# Editing a nanobody against the ubiquitin-like domain of DNA-DAMAGE INDUCIBLE 1

The starting nanobody lay across the strands of its target, the ubiquitin-like domain of Arabidopsis thaliana DNA-DAMAGE INDUCIBLE 1. All structures and binding effects described here were computed, not measured.

Target: MRITVMTAGEQIITLDVDSQETVENVKALLEVESNVPIQQQQLLYNGNEMGNSDKLSALGVKDDDLLMMMVSNASS

Starting nanobody: QVQLVESGGGSVQAGGSLRLSCAASGTTDNIAVRGWFRQAPGKEREGVAALWLKNGNIYYADSVKGRFTVSLDNAKNTVYLQMNSLKPEDTALYYCAAFALYRRGNSPPVSSVYWGQGTQVTVSA

The two are predicted to dock like this:
């Protein structure tokens, strides 16, 4: 399925992933595209933070849905 | 297709309050998220708060939780950022943003980001 991730860094990233994909694996793909370390990524779906072990299908993420990536303060 | 106009910036002393406004006009039907971002000199732009229009959920950055509040006036198509207990660290150029996801039948959706011009907030010690 195709999802769009909008970042606070003004990037728009489109991913084509399996619906059974985990959030942690999605974050790994986003690390390559955004250069934001996985541990600093907060992914949000409909305003709710996505847990690393959750599957996209379990969170109700569907084809052509929007995710937001926020960056947590890494230095703290 | 979407125009955003910020207002309400200015200078205040630490502990003070400001309210920013972001009026949207144009074709706003496909906006999924209305957000506030800020950029301090020499730093990258960071997310401050975001409102998901579909369900009303709001994200706040940890640095502003409990001090900033987002609200929406649907009749005016205007999002507000109430900033209380301001700190010198909050000094930045504040931008509102609108994130649109436009679905058209079986075609891939179009995504767009719209930005306002920015409004300066300066907090003196």
């Amino acid at each position: 399925m195709r999802i769009t991730v909008m970042t606070a860094g003004e990037q728009i990233i489109t991913l084509d992933v399996d619906s059974q994909e985990t959030v942690e694996n999605v974050k790994a793909l986003l690390e390559v595209e955004s250069n934001v370390p996985i541990q600093q990524q907060q992914l949000l779906y409909n305003g709710n933070e996505m847990g690393n072990s959750d599957k996209l299908s379990a969170l109700g993420v569907k084809d052509d849905d929007l995710l937001m990536m926020m960056v947590s303060n890494a230095s703290s | 297709q979407v125009q955003l106009v910020e207002s309400g910036g200015g200078s205040v002393q630490a502990g003070g309050s400001l309210r920013l406004s972001c009026a949207a006009s144009g074709t706003t039907d496909n906006i999924a998220v209305r957000g506030w971002f800020r950029q301090a000199p020499g730093k990258e732009r960071e997310g401050v708060a975001a409102l998901w229009l579909k369900n009303g959920n709001i994200y706040y950055a940890d640095s502003v939780k409990g001090r900033f509040t987002v609200s929406l006036d649907n009749a005016k198509n205007t999002v507000y950022l109430q900033m209380n207990s301001l700190k010198p660290e909050d000094t930045a150029l504040y931008y509102c943003a609108a994130f649109a996801l436009y679905r058209r039948g079986n075609s891939p959706p179009v995504s767009s980001v719209y930005w306002g011009q920015g409004t300066q907030v300066t907090v003196s010690a």

Numbering is sequential along each chain, not by an antibody scheme. CDR2 covered the target's Leu44, Met68, Met70 and Asn46 loop, while CDR3 reached its Arg2, Met6, Ile12 and Asp64. Framework residues met the target's Ala8 and Glu10. Each variant was compared with the reference, the best design so far.

## Asn57Arg, Leu101Asn, Pro109Tyr and Ser112Gly

In CDR2, Asn57 hydrogen-bonded to the target's Asn46 backbone. In CDR3, Pro109 rested on target Asp64, while Leu101 and Ser112 made only glancing contacts. The edits were predicted to impair binding severely. No reliable pose emerged, possibly because arginine could not reproduce asparagine's short-range bond.

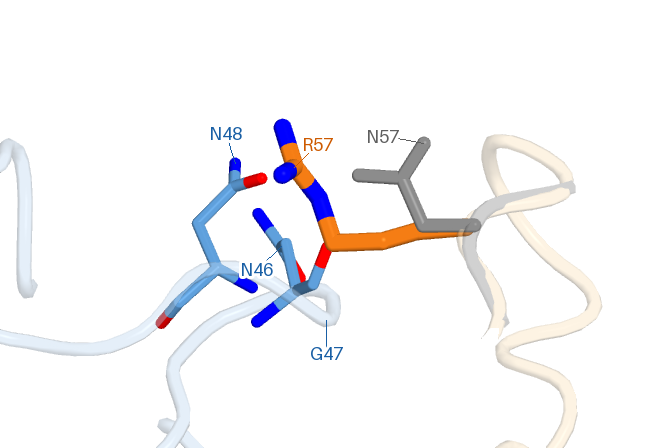
Asn57Arg (old side chain gray, new orange) overlaid on the reference pose near target Asn46, Gly47 and Asn48 (blue). In every panel, a dashed line is a polar contact in that particular model; some don't hold up in repeat predictions, and the text doesn't count them.

## Ser107Arg and Val113Ile

Within CDR3, Ser107 had no lasting contact and Val113 touched the target's Ile12. This pair was predicted to improve binding and became the reference. Arg107 formed a backbone hydrogen bond with target Arg2, and the larger Ile113 reached Met6 and Glu10 as well as Ile12. Either gain could have helped.

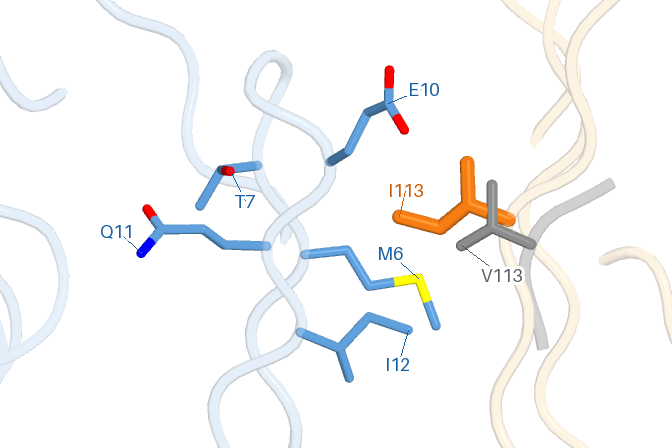
Val113Ile beside target Met6, Glu10 and Ile12.

## Trp52Leu, Phe99Leu, Arg103Asn and Ile113Leu

Trp52 covered the target's Leu44, Asn46, Gly47 and Met68, and Phe99 its Met6 and Met68. Arg103 bonded to target Asp64 and Asp65, and Ile113 lay against Ile12 and its neighbors. Binding was predicted to be greatly impaired, with no dependable pose. Removing two aromatic rings and a salt bridge probably cost too much.

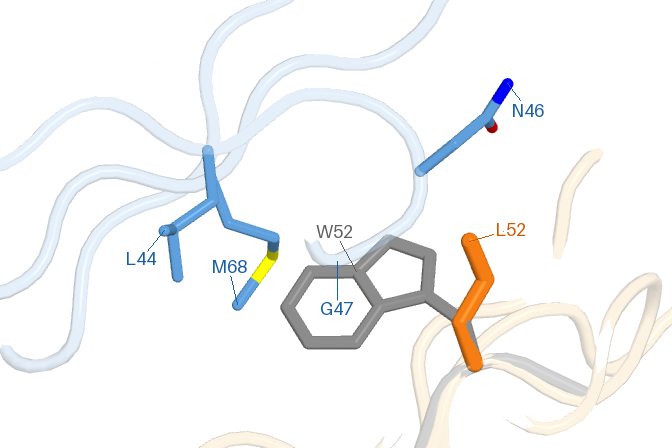
Trp52Leu overlaid on the reference pose near target Leu44, Asn46 and Met68.

## Ala50Phe and Tyr59Leu

In CDR2, Ala50 grazed the target's Met70, while Tyr59 contacted Leu44 and Met70 and hydrogen-bonded to Gln42. The changes were predicted to impair binding. Leu59 kept the nonpolar contacts but lacked a hydroxyl for the bond. Phe50 reached both Met68 and Met70, perhaps displacing the binder's Phe99 and Phe37, which lost those respective contacts.

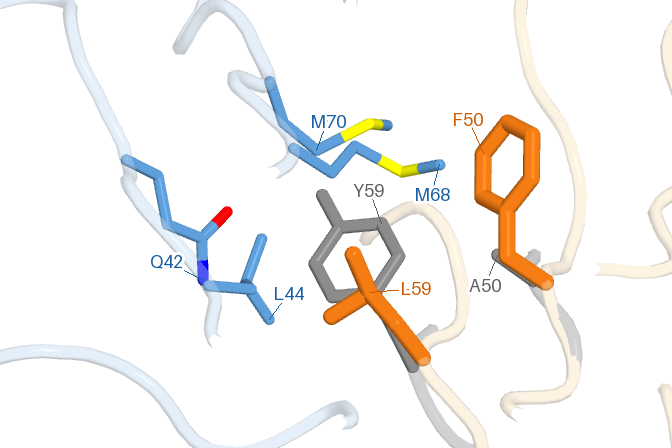
Tyr59Leu and Ala50Phe with target Gln42, Leu44, Met68 and Met70.

## Trp52Phe, Asn55Leu, Pro108Asn and Ser111Val

Trp52 and Asn55 held the target's Asn46 loop, the latter through a hydrogen bond; Pro108 touched target Arg2, and Ser111 Ile12. Modelling predicted impaired binding. Phe52 kept its partners, Asn108 bonded to Arg2 and Val111 added Met6. However, nonpolar Leu55 could not hydrogen-bond, and the binder's Arg103 and Arg107 each lost a polar contact, which may have outweighed the gains.

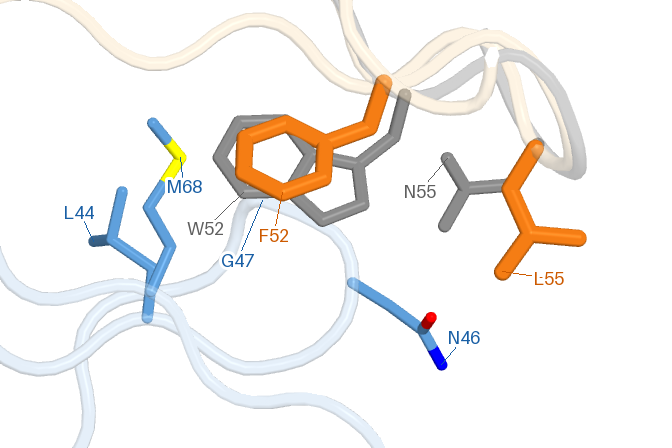
Trp52Phe and Asn55Leu with target Leu44, Asn46, Gly47 and Met68.

## Trp52Tyr, Leu101Val, Ser111Val and Ile113Val

Trp52 spanned the target's Leu44, Met68 and Asn46 loop, Leu101 met Thr4 and Leu66, and Ser111 and Ile113 shared Ile12. These edits were predicted to improve binding and were carried forward.

Tyr52 kept the same partners, Val101 retained Leu66, Val111 added Met6, and Val113 nearly lost contact. The pose shifted: the binder's Val33 reached target Met68, and its Glu44 and Glu46 bonded to Asn73, while its Arg45 and Arg103 lost salt bridges and Tyr59 its hydrogen bond. The smaller side chains at 52, 101 and 113 may have allowed a better overall fit.

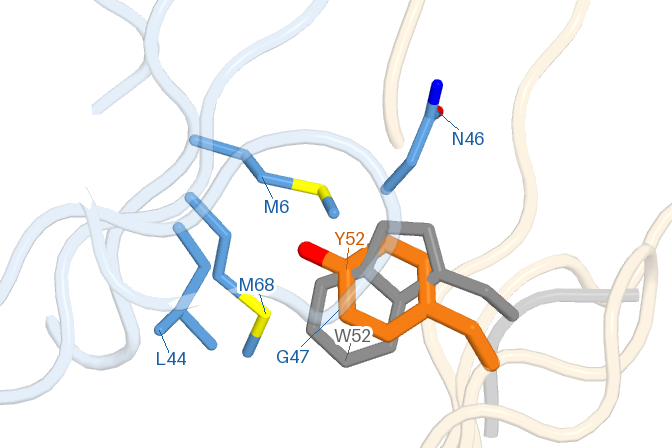
Trp52Tyr with target Leu44, Asn46, Gly47 and Met68.

## Tyr52Gly and Arg107Tyr

Tyr52 now covered the target's Leu44, Met68 and Asn46 loop, whereas Arg107 only brushed Arg2. A large impairment of binding was predicted, and the pose became uncertain. Glycine has no side chain, so it probably left a gap where the ring had been.

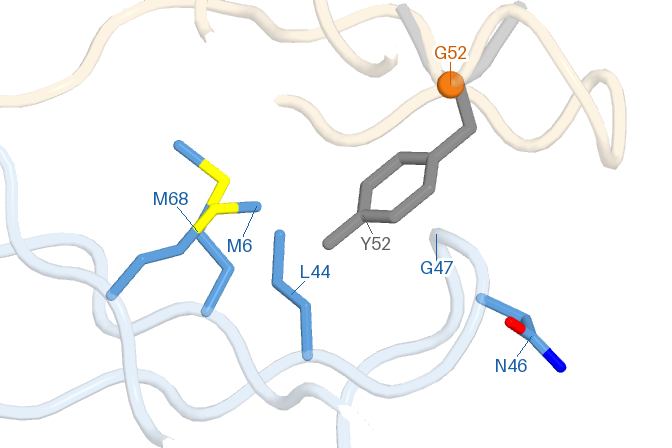
Tyr52Gly overlaid on the reference pose near target Leu44, Asn46 and Met68.

## Val33Ile, Ala50Val, Tyr52Gly and Arg103Ile

Val33 in CDR1 shared the target's Met68 with Tyr52, Ala50 grazed Met70, and Arg103 bonded to the Asp64 backbone. Together the edits were predicted to impair binding heavily. No credible pose was found; extra bulk at 33 and 50 apparently could not make up for the missing ring and hydrogen bond.

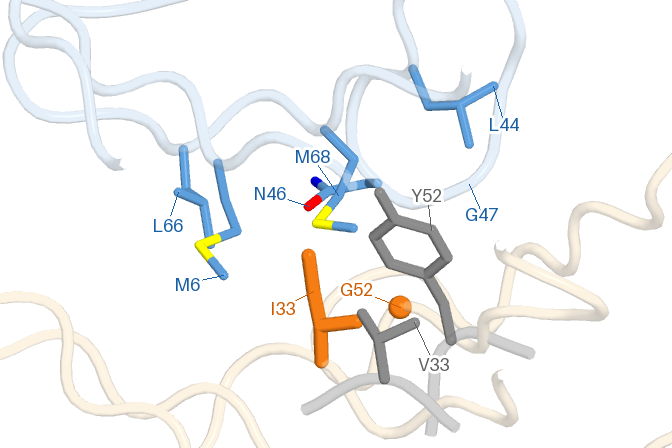
Tyr52Gly and Val33Ile with target Leu44, Asn46 and Met68.

## Ala50Glu, Tyr52Trp, Tyr59Arg and Pro108Ala

Ala50 skimmed the target's Met70, Tyr52 lay on its Asn46 loop, Tyr59 spanned Gln42, Leu44, Glu49 and Met70, and Pro108 touched Arg2. The prediction was impaired binding. Trp52 added Tyr45 and Ala108 kept Arg2, but Arg59 retained only Leu44 and the framework's bonds to Asn73 disappeared. Glu50 pressed a charge against nonpolar Met70, probably a poor match.

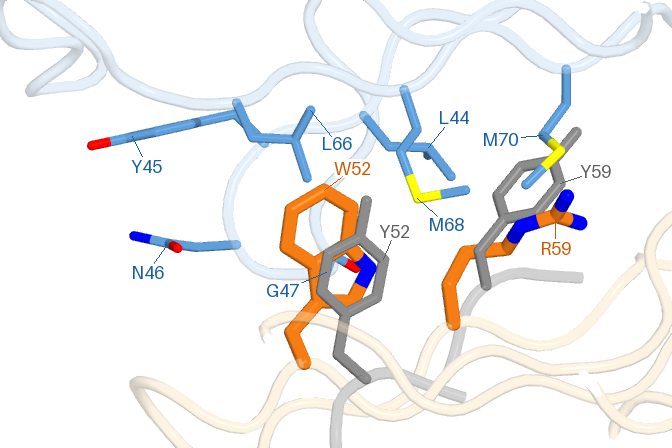
Tyr52Trp and Tyr59Arg with target Leu44, Tyr45, Asn46 and Met70.

## Leu53Pro, Asn106Gly, Pro109Lys and Ser112Lys

Leu53 and Ser112 had no stable partners, Asn106 made a backbone hydrogen bond with the target's Arg2, and Pro109 sat on Thr4. This set was predicted to improve binding greatly and became the reference.

Lys112 formed a salt bridge with target Glu10, while Pro53, Gly106 and Lys109 made little or no contact. The binder's Phe99 gained Ala8 and Val101 gained Met6; Pro108 moved to Thr4 and Leu66, and Arg107 paired with Asp64 despite lying near positive Arg2. Tyr52 lost Leu44, and Arg103 its hydrogen bond. The new charge pair and a resettled CDR3 plausibly explained the gain, though no edit was isolated.

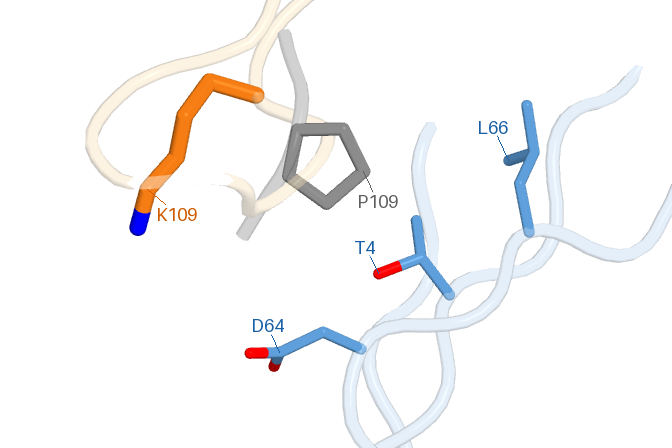
Pro109Lys with target Thr4, Asp64 and Leu66.

## Phe99Ser, Arg103Tyr, Pro108Ser and Val111Pro

Phe99 contacted the target's Met6, Ala8 and Met68, and Val111 its Met6, Glu10 and Ile12. Pro108 rested on Thr4 and Leu66, while Arg103 hardly touched. The variant was predicted to impair binding sharply and had no reliable pose. Small, polar serines likely left nonpolar surface uncovered.

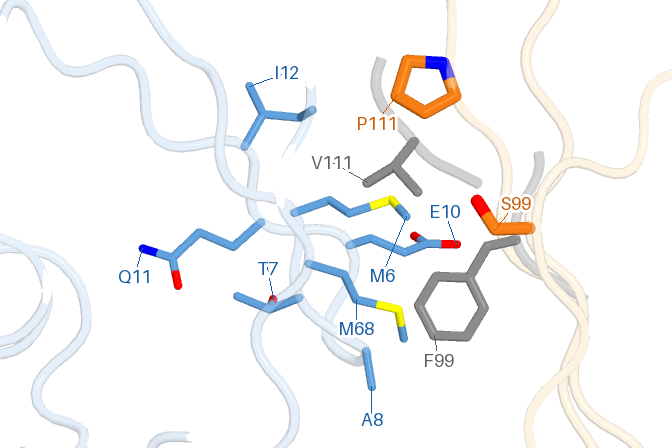
Val111Pro and Phe99Ser overlaid on the reference pose near target Met6, Ile12 and Met68.

## Ile58Tyr, Arg107Asn, Pro108Tyr and Lys109Asp

Ile58 and Lys109 lay at the interface's margin, Arg107 paired with the target's Asp64, and Pro108 met Thr4 and Leu66. Predicted binding was severely impaired, leaving no trustworthy pose. Removing two positive charges and adding a negative one probably suited this acidic edge badly.

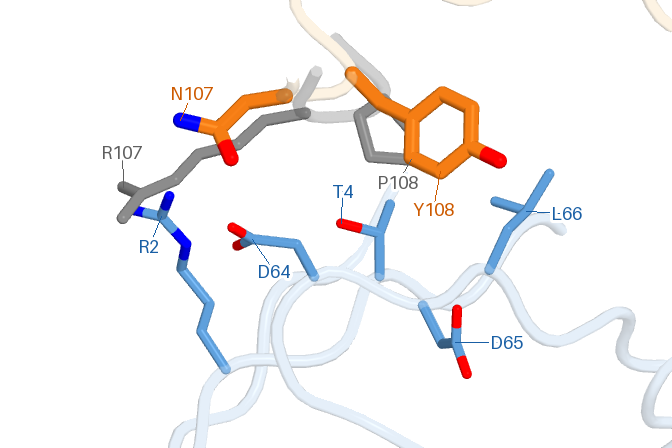
Pro108Tyr and Arg107Asn with target Arg2, Thr4, Asp64 and Leu66.

## Tyr52Phe, Asn55Asp, Phe99Glu and Arg107Ile

Tyr52 and Asn55 held the target's Asn46 loop, Phe99 its Met6 and Met68, and Arg107 its Asp64. These substitutions were predicted to impair binding drastically, and no pose was convincing. Glutamate between two methionines would bury a charge, one likely cause among several.

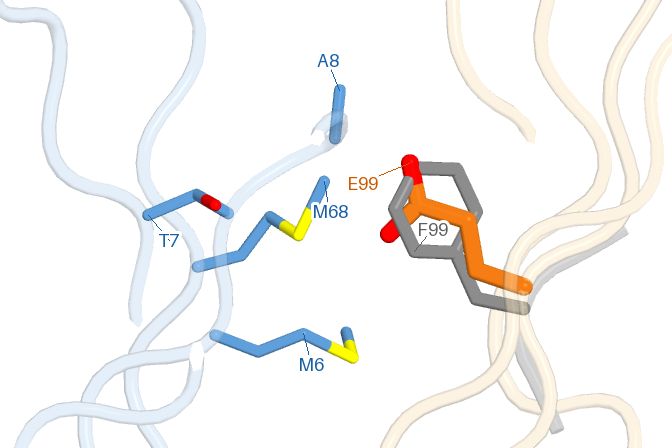
Phe99Glu with target Met6, Ala8 and Met68.

## Tyr52His and Arg107Tyr

Tyr52 lay against the target's Asn46 and Gly47, and Arg107 between its Arg2 and Asp64. The pair was predicted to impair binding markedly, with the pose left unresolved. Tyrosine could not supply the salt bridge, and histidine's smaller ring may have covered the loop less well.

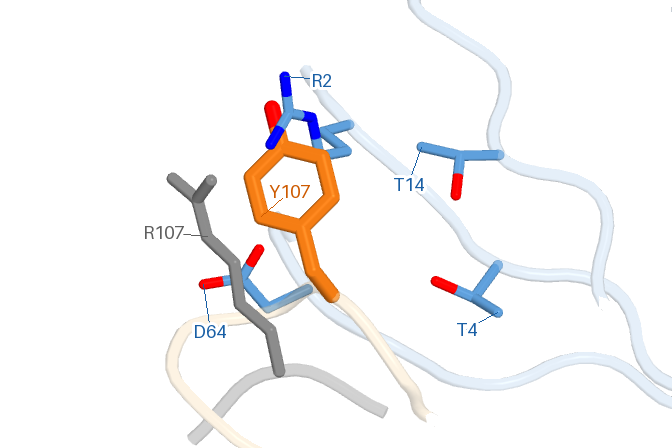
Arg107Tyr overlaid on the reference pose near target Arg2 and Asp64.

## Asn55His, Gly106Asn, Pro108Asn and Val113Gly

Asn55 bonded to the target's Asn46, Gly106 skimmed Asp64, and Pro108 met Thr4 and Leu66. Val113 touched target Ala8 and Glu10, with a backbone bond to the latter. Here the prediction was greatly impaired binding. Asn108 merely brushed Arg2 and the other new residues had no lasting partners, suggesting that both loops had loosened.

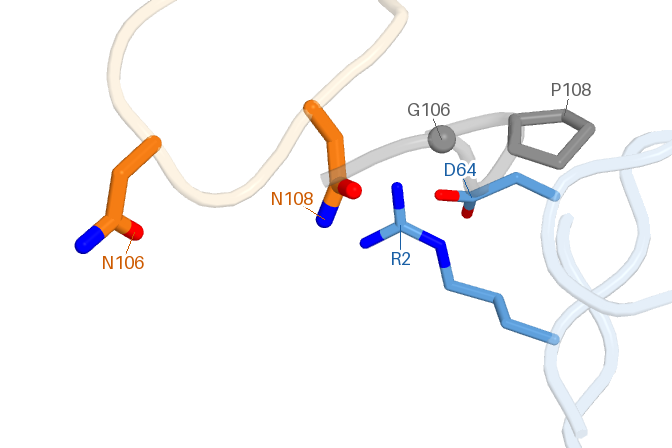
Pro108Asn and Gly106Asn near target Arg2 and Asp64, with the old binder overlaid on the new pose.

## Ala50Gly, Val101Ile, Arg107Asp and Pro108Gly

Ala50 grazed the target's Leu44 and Met70, Val101 and Pro108 shared Leu66, and Arg107 paired with Asp64. The edits were predicted to impair binding severely. No firm pose emerged: Asp107 would be expected to repel Asp64, and glycine would make the loop floppier.

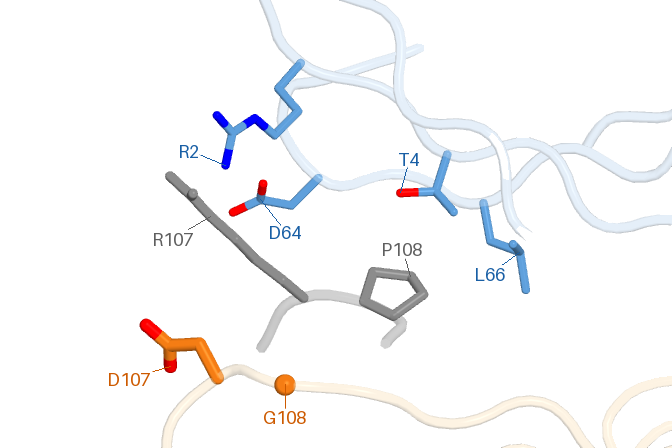
Arg107Asp and Pro108Gly overlaid on the reference pose near target Arg2, Asp64 and Leu66.

## Phe99Tyr and Val111Leu

Phe99 and Val111 both touched the target's Met6, the former also reaching Ala8 and Met68, the latter Glu10 and Ile12. Binding was predicted to be strongly impaired. Leu111 kept its partners, but Tyr99 lost Ala8, and the binder's Val101 and Val113 lost contacts too. The patch may have had little room for an extra hydroxyl or carbon.

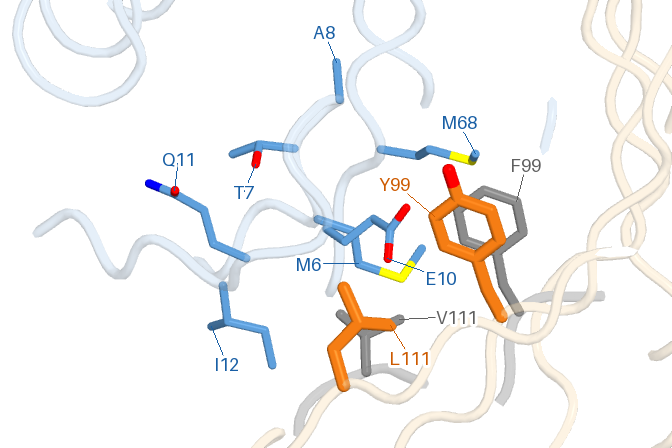
Val111Leu and Phe99Tyr with target Met6, Ala8, Ile12 and Met68.

## Val33Thr, Tyr59Phe, Phe99Leu and Val111Thr

Val33 and Phe99 shared the target's Met68, Tyr59 stretched from Gln42 to Met70, and Val111 met Met6 and Ile12. This combination was predicted to impair binding substantially, without a dependable pose. Threonine resembles valine in shape, but its hydroxyl probably sat poorly against methionine.

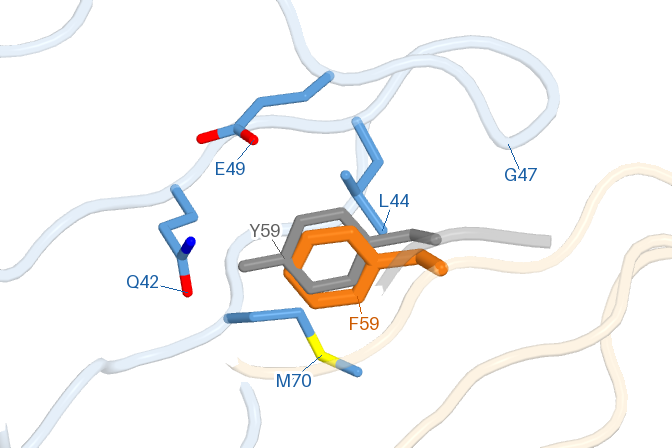
Tyr59Phe with target Gln42, Leu44, Glu49 and Met70.

## Phe99Pro, Gly106Pro, Lys112Gln and Val113Leu

Phe99 covered the target's Met6, Ala8 and Met68, Gly106 grazed Asp64, and Lys112 and Val113 both engaged Glu10. A large impairment of binding was predicted. Pro99 touched only Leu66 and Met68, Pro106 and Gln112 had no stable partners, and Leu113 lacked the backbone bond. The binder's Arg45 took over the Glu10 salt bridge, apparently too little compensation.

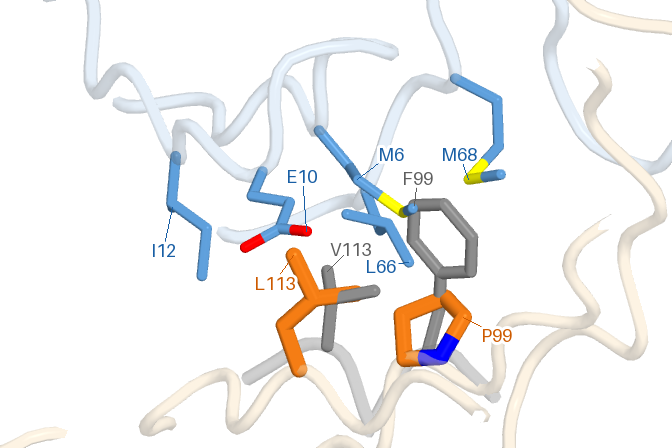
Phe99Pro and Val113Leu near target Met6, Glu10 and Met68, with the old binder overlaid on the new pose.

## The best design and what this target wants

The best design carried Trp52Tyr, Leu53Pro, Leu101Val, Asn106Gly, Ser107Arg, Pro109Lys, Ser111Val and Ser112Lys, with position 113 back at valine. It was predicted to bind far better than the start, with a confidently modelled interface.

Final nanobody: QVQLVESGGGSVQAGGSLRLSCAASGTTDNIAVRGWFRQAPGKEREGVAALYPKNGNIYYADSVKGRFTVSLDNAKNTVYLQMNSLKPEDTALYYCAAFAVYRRGGRPKVVKVYWGQGTQVTVSA

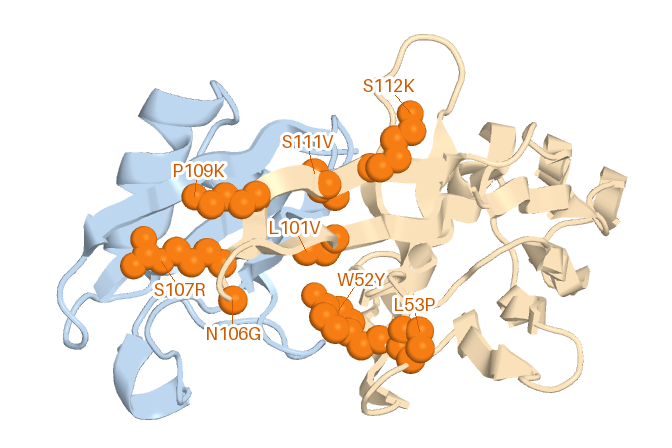
The final complex, target pale blue and binder pale orange, with side chains that differ from the start as orange spheres.

The predictions favored close nonpolar cover of the target's Met6, Ala8, Ile12, Leu66 and Met68, supplied by Phe99, Pro108 and valines at 33, 101, 111 and 113. In CDR2 they favored tyrosines at 52 and 59 over the target's Asn46 loop and Leu44, with Asn55 and Asn57 bonding to the Asn46 backbone. At the edges, positive Arg107 and Lys112 suited the target's Asp64 and Glu10, while framework Glu44 and Glu46 held its Asn73.

Because edits always came in groups, individual contributions remained inferences. Still, the predictions argued against replacing Phe99, removing the ring at 52 or the charge at 107, and putting polar or bulkier groups on the methionine-rich surface.